Designing a minibinder against a Bacteroidota pyrophosphatase

The binder covers a patch of helices and loops where leucine, isoleucine, valine and phenylalanine side chains lie alongside charged and polar ones. This surface belongs to a putative manganese-dependent inorganic pyrophosphatase from Bacteroidota.

Target sequence, possibly a single domain: MKKREPVSNIMTNKVYSVQENAPLQEVVALFRKHKIRHIPVLDGNKVSGIISRTDINRLTFGALFENQEGADEAVLEILTVPQVMTGKPKMVNSNDSIRDVAEIFANEEFHALPVVDGEELKGIVTTTDIIKYMLEQY

The binder has 70 residues and meets the target with its second and third helices.

Starting design: SAEEILEELKEAAEKGDQDAELIYLLLESVMKSESPEEAERKYEKGKKFLKRRNEEAGELFEEIYKELVQ

Structure prediction before any mutation:
Amino acid sequence: MKKREPVSNIMTNKVYSVQENAPLQEVVALFRKHKIRHIPVLDGNKVSGIISRTDINRLTFGALFENQEGADEAVLEILTVPQVMTGKPKMVNSNDSIRDVAEIFANEEFHALPVVDGEELKGIVTTTDIIKYMLEQY
Amino acid sequence: SAEEILEELKEAAEKGDQDAELIYLLLESVMKSESPEEAERKYEKGKKFLKRRNEEAGELFEEIYKELVQ
């Protein structure tokens, strides 16, 4: 049988996202509140970018997440979401097979991909999701 | 020229120079300001942020800004 299991079966469905015009403070708040490493960026209903926790740590030198009293918020007031996001992100469709998504991760340096139906965000799939799935097959 | 300076910063940032990345992004935001008042506020905040991190980076940011707005 040649069934390919869709990526939607293993993806993270509860996705926290921001609009392009959102303040970076909102992005930081989401990273602080939730144990997530990537936040899709939307322009209306359309995915336009992705921001990683690593990007924010790099731009704030890590201090913002460790010391609220000593945090230097000036960079968050000056920079915009489009400036710090990865634009035109690689995306996959919810019906794409887990195998094909795993191949993208194997051949690229991405660690997370937005999962869409048409242009609408449905979830996010990570290398961790793929690894967990593969472990279940042994 | 201003464009050449910005391109050099962008290239350094792509090679992993974090100070160059911040200088480039902050300058971009300043130059895209809708008014001279907004540009000056962003410049002063960016300069203070960079100097607190690295005095030389803040001095470079200041020097480039002055060259761009002359």
């Amino acid at each position: 049988m040649k069934k390919r299991e869709p990526v939607s079966n293993i993806m993270t469905n509860k996705v926290y996202s921001v609009q392009e015009n959102a303040p970076l403070q909102e992005v930081v708040a989401l990273f602080r509140k939730h144990k997530i490493r990537h936040i899709p960026v939307l322009d209306g209903n359309k995915v336009s970018g992705i921001i990683s926790r690593t990007d924010i740590n790099r731009l704030t030198f890590g201090a913002l997440f460790e010391n609220q009293e000593g945090a230097d918020e000036a960079v968050l007031e000056i920079l915009t979401v489009p400036q710090v996001m990865t634009g035109k992100p690689k995306m996959v469709n919810s019906n794409d097979s887990i195998r094909d998504v795993a191949e993208i991760f194997a051949n690229e340096e991405f660690h997370a991909l937005p999962v869409v139906d048409g242009e609408e965000l449905k979830g996010i799939v990570t290398t961790t999701d793929i690894i967990k799935y593969m472990l279940e097959q042994y | 020229s201003a464009e050449e300076i910005l391109e050099e910063l962008k290239e350094a940032a792509e090679k992993g120079d974090q100070d160059a990345e911040l200088i480039y992004l902050l300058l971009e935001s300043v130059m895209k300001s809708e008014s001279p008042e907004e540009a000056e506020r962003k410049y002063e905040k960016g300069k203070k942020f960079l100097k607190r991190r690295n005095e030389e980076a803040g001095e470079l940011f200041e020097e480039i800004y002055k060259e761009l707005v002359q």

All structures and outcomes here are computed predictions, and none has been checked by experiment. Mutations are always in the binder, and each variant is made from the best design so far and compared with it.

What does L25→Q/S29→H do in helix 2?

Result: Predicted affinity falls steeply, and the starting design stays. Binder L25 lies against target L59, with a backbone hydrogen bond to target Q83, while binder S29 touches target I78 and hydrogen-bonds to its backbone. The variant cannot be placed reliably, so lost hydrophobic contact and crowding by histidine are only possible causes.

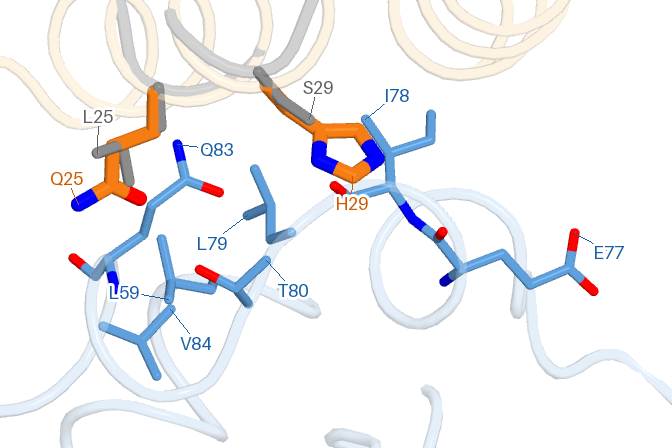
L25→Q/S29→H overlaid on the earlier pose near target L59, I78 and Q83, with old side chains gray, new ones orange and target residues blue. Throughout, dashed lines are the polar contacts of just the one model drawn; only those that persist from model to model count as bonds in the text.

How does L27→M, also in helix 2, fare?

Result: This variant is predicted to bind better and becomes the best design so far. Neither leucine nor the more flexible methionine keeps in touch with the target, so the contacts do not explain the gain.

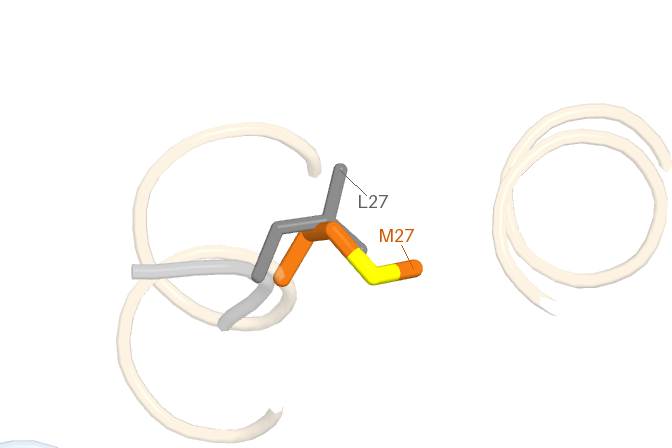
L27→M, with no target residue near enough to draw.

What follows from Q18→E/S29→M?

Result: The pair comes out far behind in the prediction and is dropped. Binder Q18 rests against target R58, where an acid might seem welcome, while methionine removes the serine hydroxyl beside target I78. With no dependable bound structure, the two effects cannot be separated.

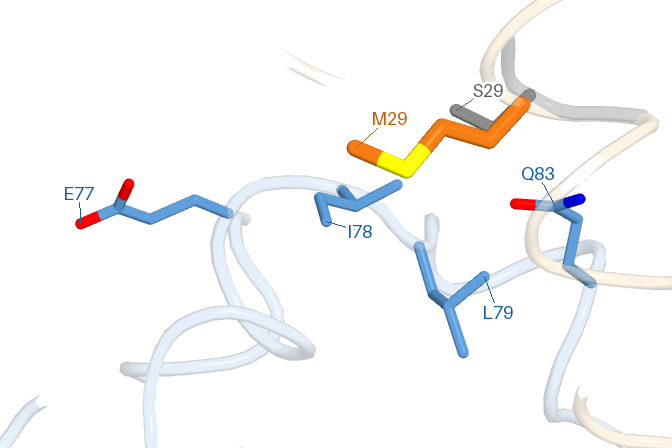
S29→M overlaid on the earlier pose near target E77, I78, L79 and Q83.

What happens with the hydrophobic pair S29→F/K42→V?

Result: It is predicted to diminish binding greatly and is set aside. Binder S29 and K42, the latter in helix 3, both touch target I78. Hydrophobic groups generally suit an isoleucine neighbor, but the ring may lack room here; the variant's placement is too uncertain to tell.

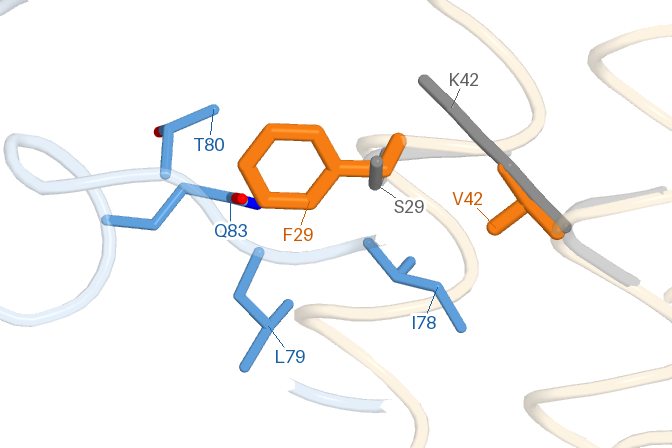
S29→F/K42→V overlaid on the earlier pose near target I78, L79 and Q83.

What does S29→Y do alone?

Result: The variant is predicted to bind far worse, so serine stays. No clear binding arrangement emerges, but this time position 29 alone is responsible. Tyrosine carries its hydroxyl beyond a large ring, and probably cannot reproduce serine's close approach to the backbone of target I78.

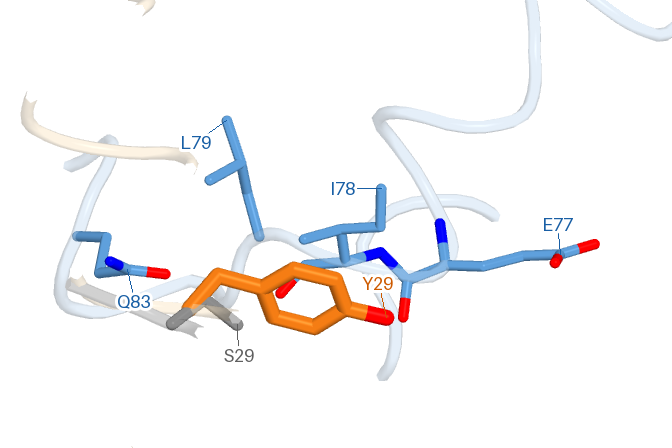
S29→Y overlaid on the earlier pose beside target E77, I78 and L79.

How does helix 3 take K42→F/G46→Y?

Result: Predicted affinity falls sharply, and neither mutation is kept. Binder K42 lies against target I78, which binder G46 just grazes. Aromatic rings here, one replacing a residue with no side chain, may overfill the space, although the variant yields no trustworthy pose to show it.

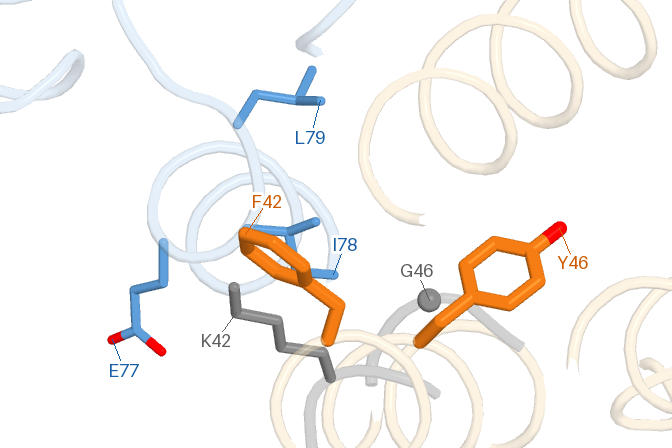
K42→F/G46→Y near target E77, I78 and L79.

What about K48→I/R53→E, further along that helix?

Result: This variant comes out behind in the prediction and is discarded. Binder position 48 has no lasting contact in either form, and position 53 touches target F61 in both. Binder L25 even gains contact with target L59. The contacts leave the loss unexplained, though removing positive charge may matter.

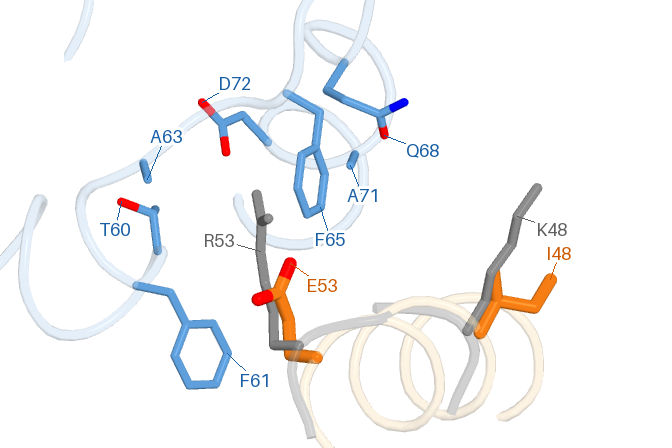
K48→I/R53→E with target F61, Q68, A71 and D72.

What is the effect of D19→T/L22→E in helix 2?

Result: The design is predicted to bind much worse, and both mutations are dropped. Binder L22 nestles against target L59 and F61, whereas glutamate only brushes target R58. Binder position 19 loses its faint touch on target F61, while binder Q18 gains a hydrogen bond to the target R58 backbone. Putting a charge in a hydrophobic site is the likely cost.

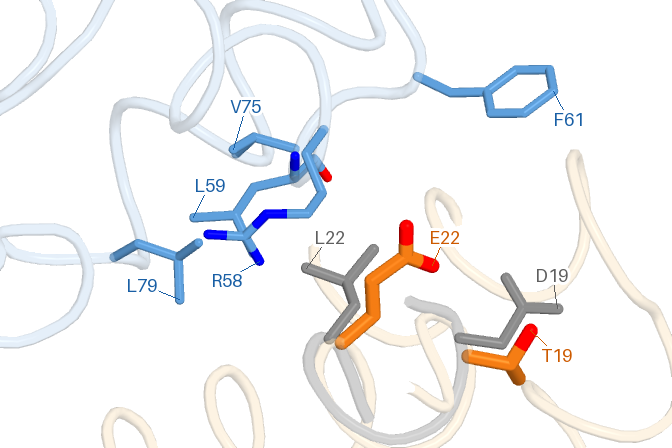
D19→T/L22→E near target R58, L59 and F61.

Where does F49→V/R52→L in helix 3 lead?

Result: Predicted affinity rises, and both mutations join M27 in the best design so far. Binder F49 touched target F61, D72 and V75; the smaller valine meets target A71 and V75. Binder L52 gives up arginine's salt bridge to target D72 and skims target F61, Q68 and A71. Elsewhere, binder L25 gains contact with target L59 and L79, and binder R41 forms a salt bridge to target E77, though binder L22 leaves target F61. Smaller side chains may let the helices settle better, but neither mutation can be credited alone.

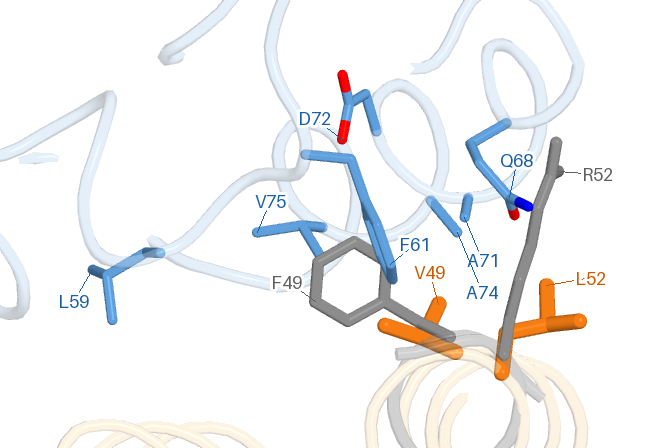
F49→V/R52→L among target F61, A71, D72 and V75.

How does S29→P compare?

Result: Proline comes out far behind in the prediction and is not kept. It still touches target I78 but loses the hydrogen bond to its backbone. Binder K45 replaces K42 against target I78, and the links from binder R41 to target E77 and binder R53 to the target R58 backbone disappear. Both the missing hydroxyl and proline's tendency to distort helices could contribute.

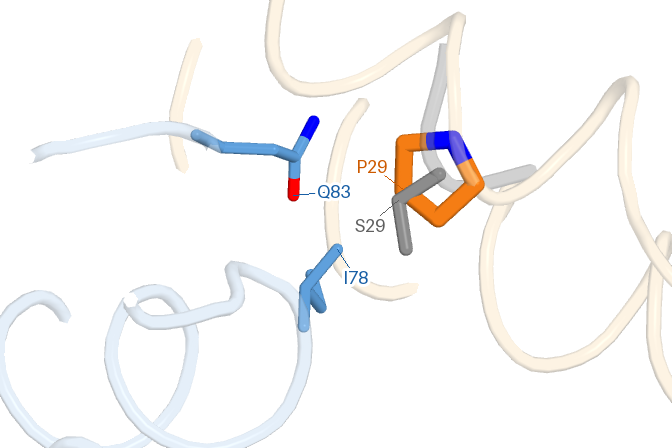
S29→P beside target I78 and Q83.

What does K45→R/R53→Y bring to helix 3?

Result: The pair is predicted to diminish binding and is left out. Binder R45 preserves the salt bridge to target E77 and adds contact with target A74. Binder Y53 stays against target F61 but lacks arginine's hydrogen bond to the target R58 backbone. That loss may contribute, as may the separation of binder R41 from target E77 and binder V49 from target V75.

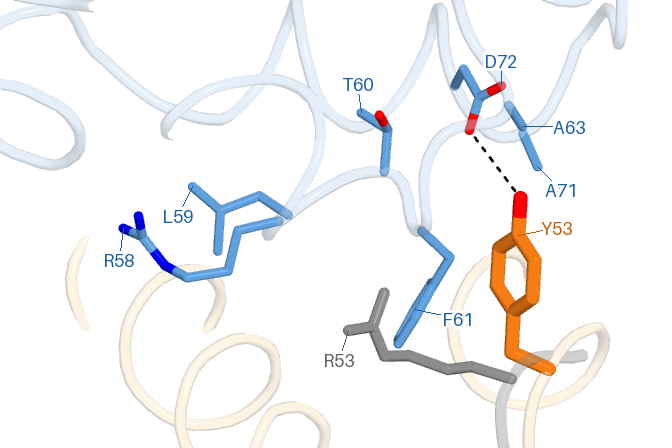
R53→Y near target R58, T60 and F61.

And Q18→K/K45→L, with a mutation in each contacting helix?

Result: Predicted affinity falls a long way, so the best design so far stands. Binder K18 still touches target R58, now pairing like charges. Binder L45 exchanges the salt bridge to target E77 for contact with target I78, and binder R53 loses its bond to the target backbone. Poorer charge matching at either mutated site is a plausible cause.

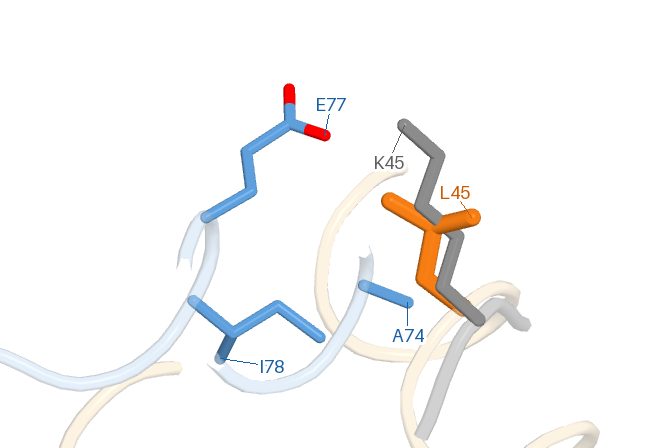
K45→L with target A74, E77 and I78.

What comes of the aromatic pair L22→Y/R53→W?

Result: It is predicted to bind far worse and is rejected. Binder L22 had only light contacts, while tyrosine meets target L59 and F61 and hydrogen-bonds to the target R58 backbone. Binder W53 touches target F61 and L64 but forfeits arginine's bond to that backbone. Meanwhile, binder E21 loses packing against target R58 and L59, and binder L25 against target L79. The rings may win their contacts at their neighbors' expense.

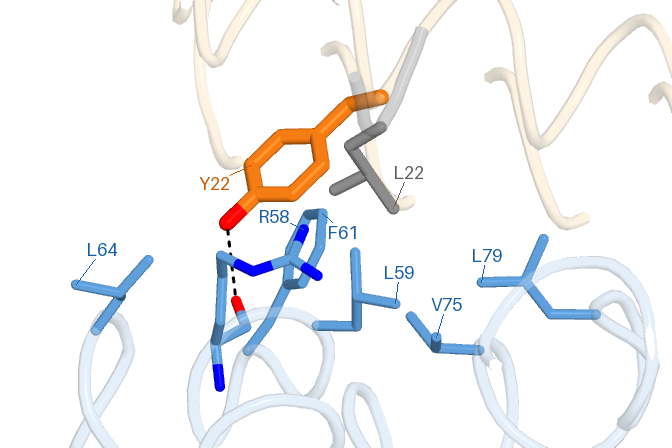
L22→Y among target R58, L59, F61 and L64.

How do the amides of L25→Q/R41→N fare?

Result: They come out far behind in the prediction and are not retained. Binder Q25 keeps target L79 and adds a hydrogen bond to target Q83, but leaves target L59, while binder E28 loses its own bond to target Q83. Binder N41 gives up the salt bridge to target E77. The new hydrogen bond seems a poor exchange for these losses.

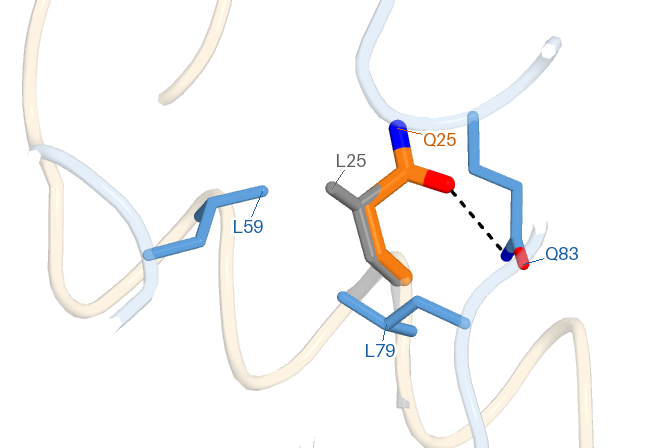
L25→Q beside target L59, L79 and Q83.

What happens when Q18→D/I23→A shortens side chains in helix 2?

Result: The pair is predicted to boost binding and is carried forward. Binder D18 stays against target R58 and brings a complementary charge, though no salt bridge is seen. Binder position 23 has no persistent target contact before or after, and binder K45 gains contact with target A74. Charge attraction may help, but an indirect effect of alanine is also possible.

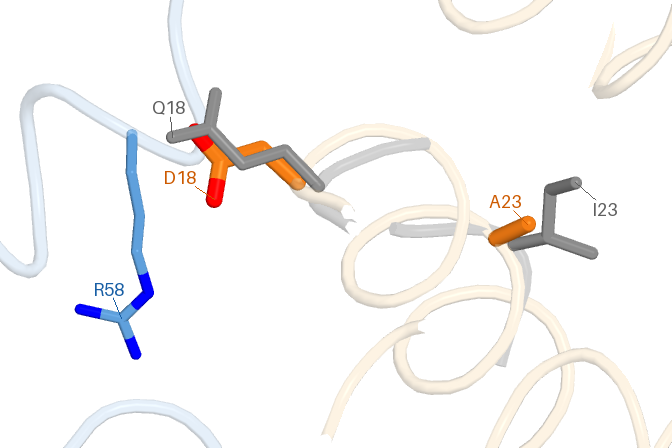
Q18→D/I23→A with target R58.

What does D18→E/L22→N do from there?

Result: Predicted affinity falls markedly, and the variant is dropped. Binder position 18 keeps its charge and its contact with target R58, but binder N22 meets target F61 in place of L59 and V75. Despite some new packing elsewhere, binder L25, R41 and R53 lose their links to target L79, E77 and R58, respectively. Losing the hydrophobic leucine is the likelier cause, though it is not isolated.

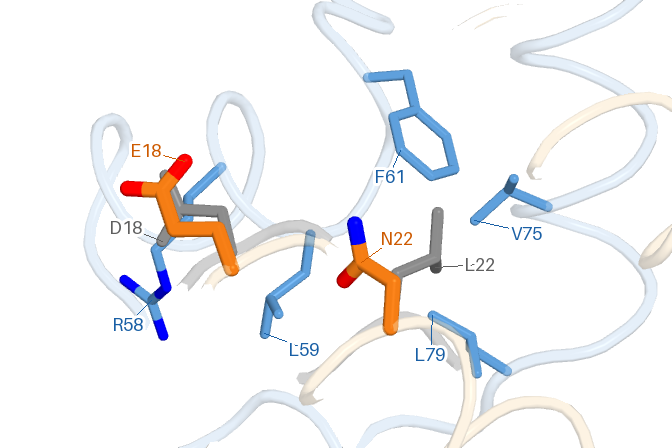
D18→E/L22→N near target R58, L59, F61 and V75.

How does K45→Y/V49→Y turn out?

Result: This variant is predicted to bind worse and is passed over. Binder Y45 keeps target A74 but loses the salt bridge to target E77. Binder Y49 retains valine's contacts, reaches target F61, and hydrogen-bonds to its backbone and to target D72. These additions apparently cannot offset the missing bridge and the contacts lost by binder L22 with target V75 and binder L25 with target L79.

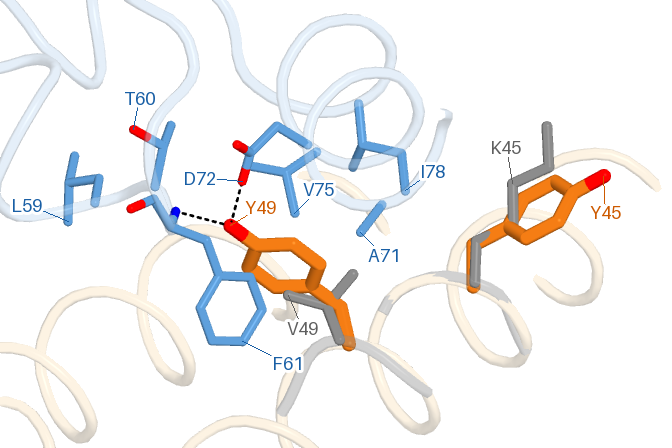
K45→Y/V49→Y among target F61, A71, D72 and V75.

What is the outcome of V49→E/L52→F?

Result: It comes out behind in the prediction and is not adopted. The binder shifts: its position 49 moves from target A71 and V75 to G70 and A74, and its position 52 from target F61 to L64 and F65. Helix 2 gains contacts at target A63 and L64 but loses others at target R58 and L59. The added charge, the added bulk or both may disfavor the earlier seating.

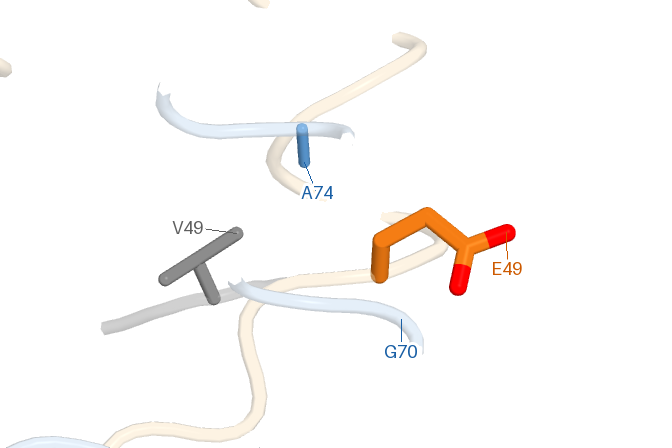
V49→E near target G70 and A74, with the old binder overlaid on the new pose.

What does L25→I/E28→L change?

Result: The pair is predicted to diminish binding strongly and is discarded. Binder I25 keeps leucine's contacts with target L59, L79 and Q83, whereas binder L28 cannot make glutamate's hydrogen bond to target Q83 and scarcely reaches it. That is the visible loss, although isoleucine's lower preference for helices could also count.

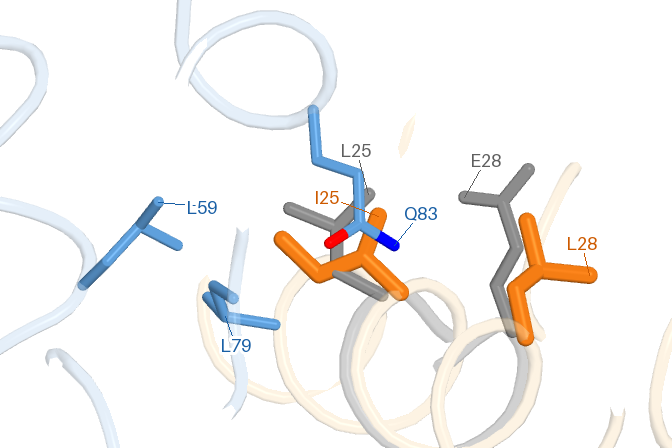
L25→I/E28→L beside target L59, L79 and Q83.

The best design overall carries Q18→D/I23→A/L27→M/F49→V/R52→L. It is predicted to bind far better than the starting design, and its interface is modelled with confidence.

Final design: SAEEILEELKEAAEKGDDDAELAYLLMESVMKSESPEEAERKYEKGKKVLKLRNEEAGELFEEIYKELVQ

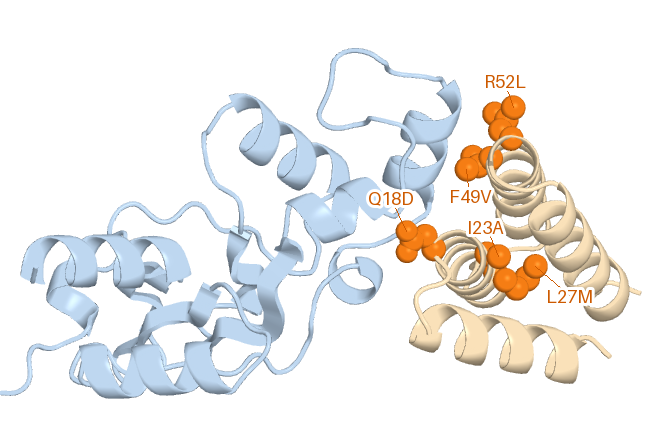
The whole final complex, with the target pale blue, the binder pale orange and side chains that differ from the start as orange spheres.

Against this target, the predictions favor a hydrophobic center of moderate-sized side chains. Binder L22, L25 and L26 together cover target L59, V75, I78 and L79, while binder V49 meets target A71 and V75 and binder L52 meets target F61. Beside them, the predictions favor serine at binder position 29, hydrogen-bonded to the backbone of target I78. Every variant replacing it falls far behind, including those with tyrosine or proline alone.

Around that center, the predictions favor matched polar partners: acidic binder D18 and E21 at target R58, basic binder R41 and K45 at target E77, and binder E28 at target Q83. Binder K42 lies against target I78, and binder R53 both touches target F61 and bonds to the target R58 backbone. Binder M27 helps for reasons the contacts do not reveal.

The predictions disfavor polar replacements at binder positions 22 and 25, aromatic bulk around target I78, and giving up the surrounding salt bridges and hydrogen bonds, although most of this evidence comes from paired mutations. A new contact is best weighed against what the rest of the interface loses in making room for it.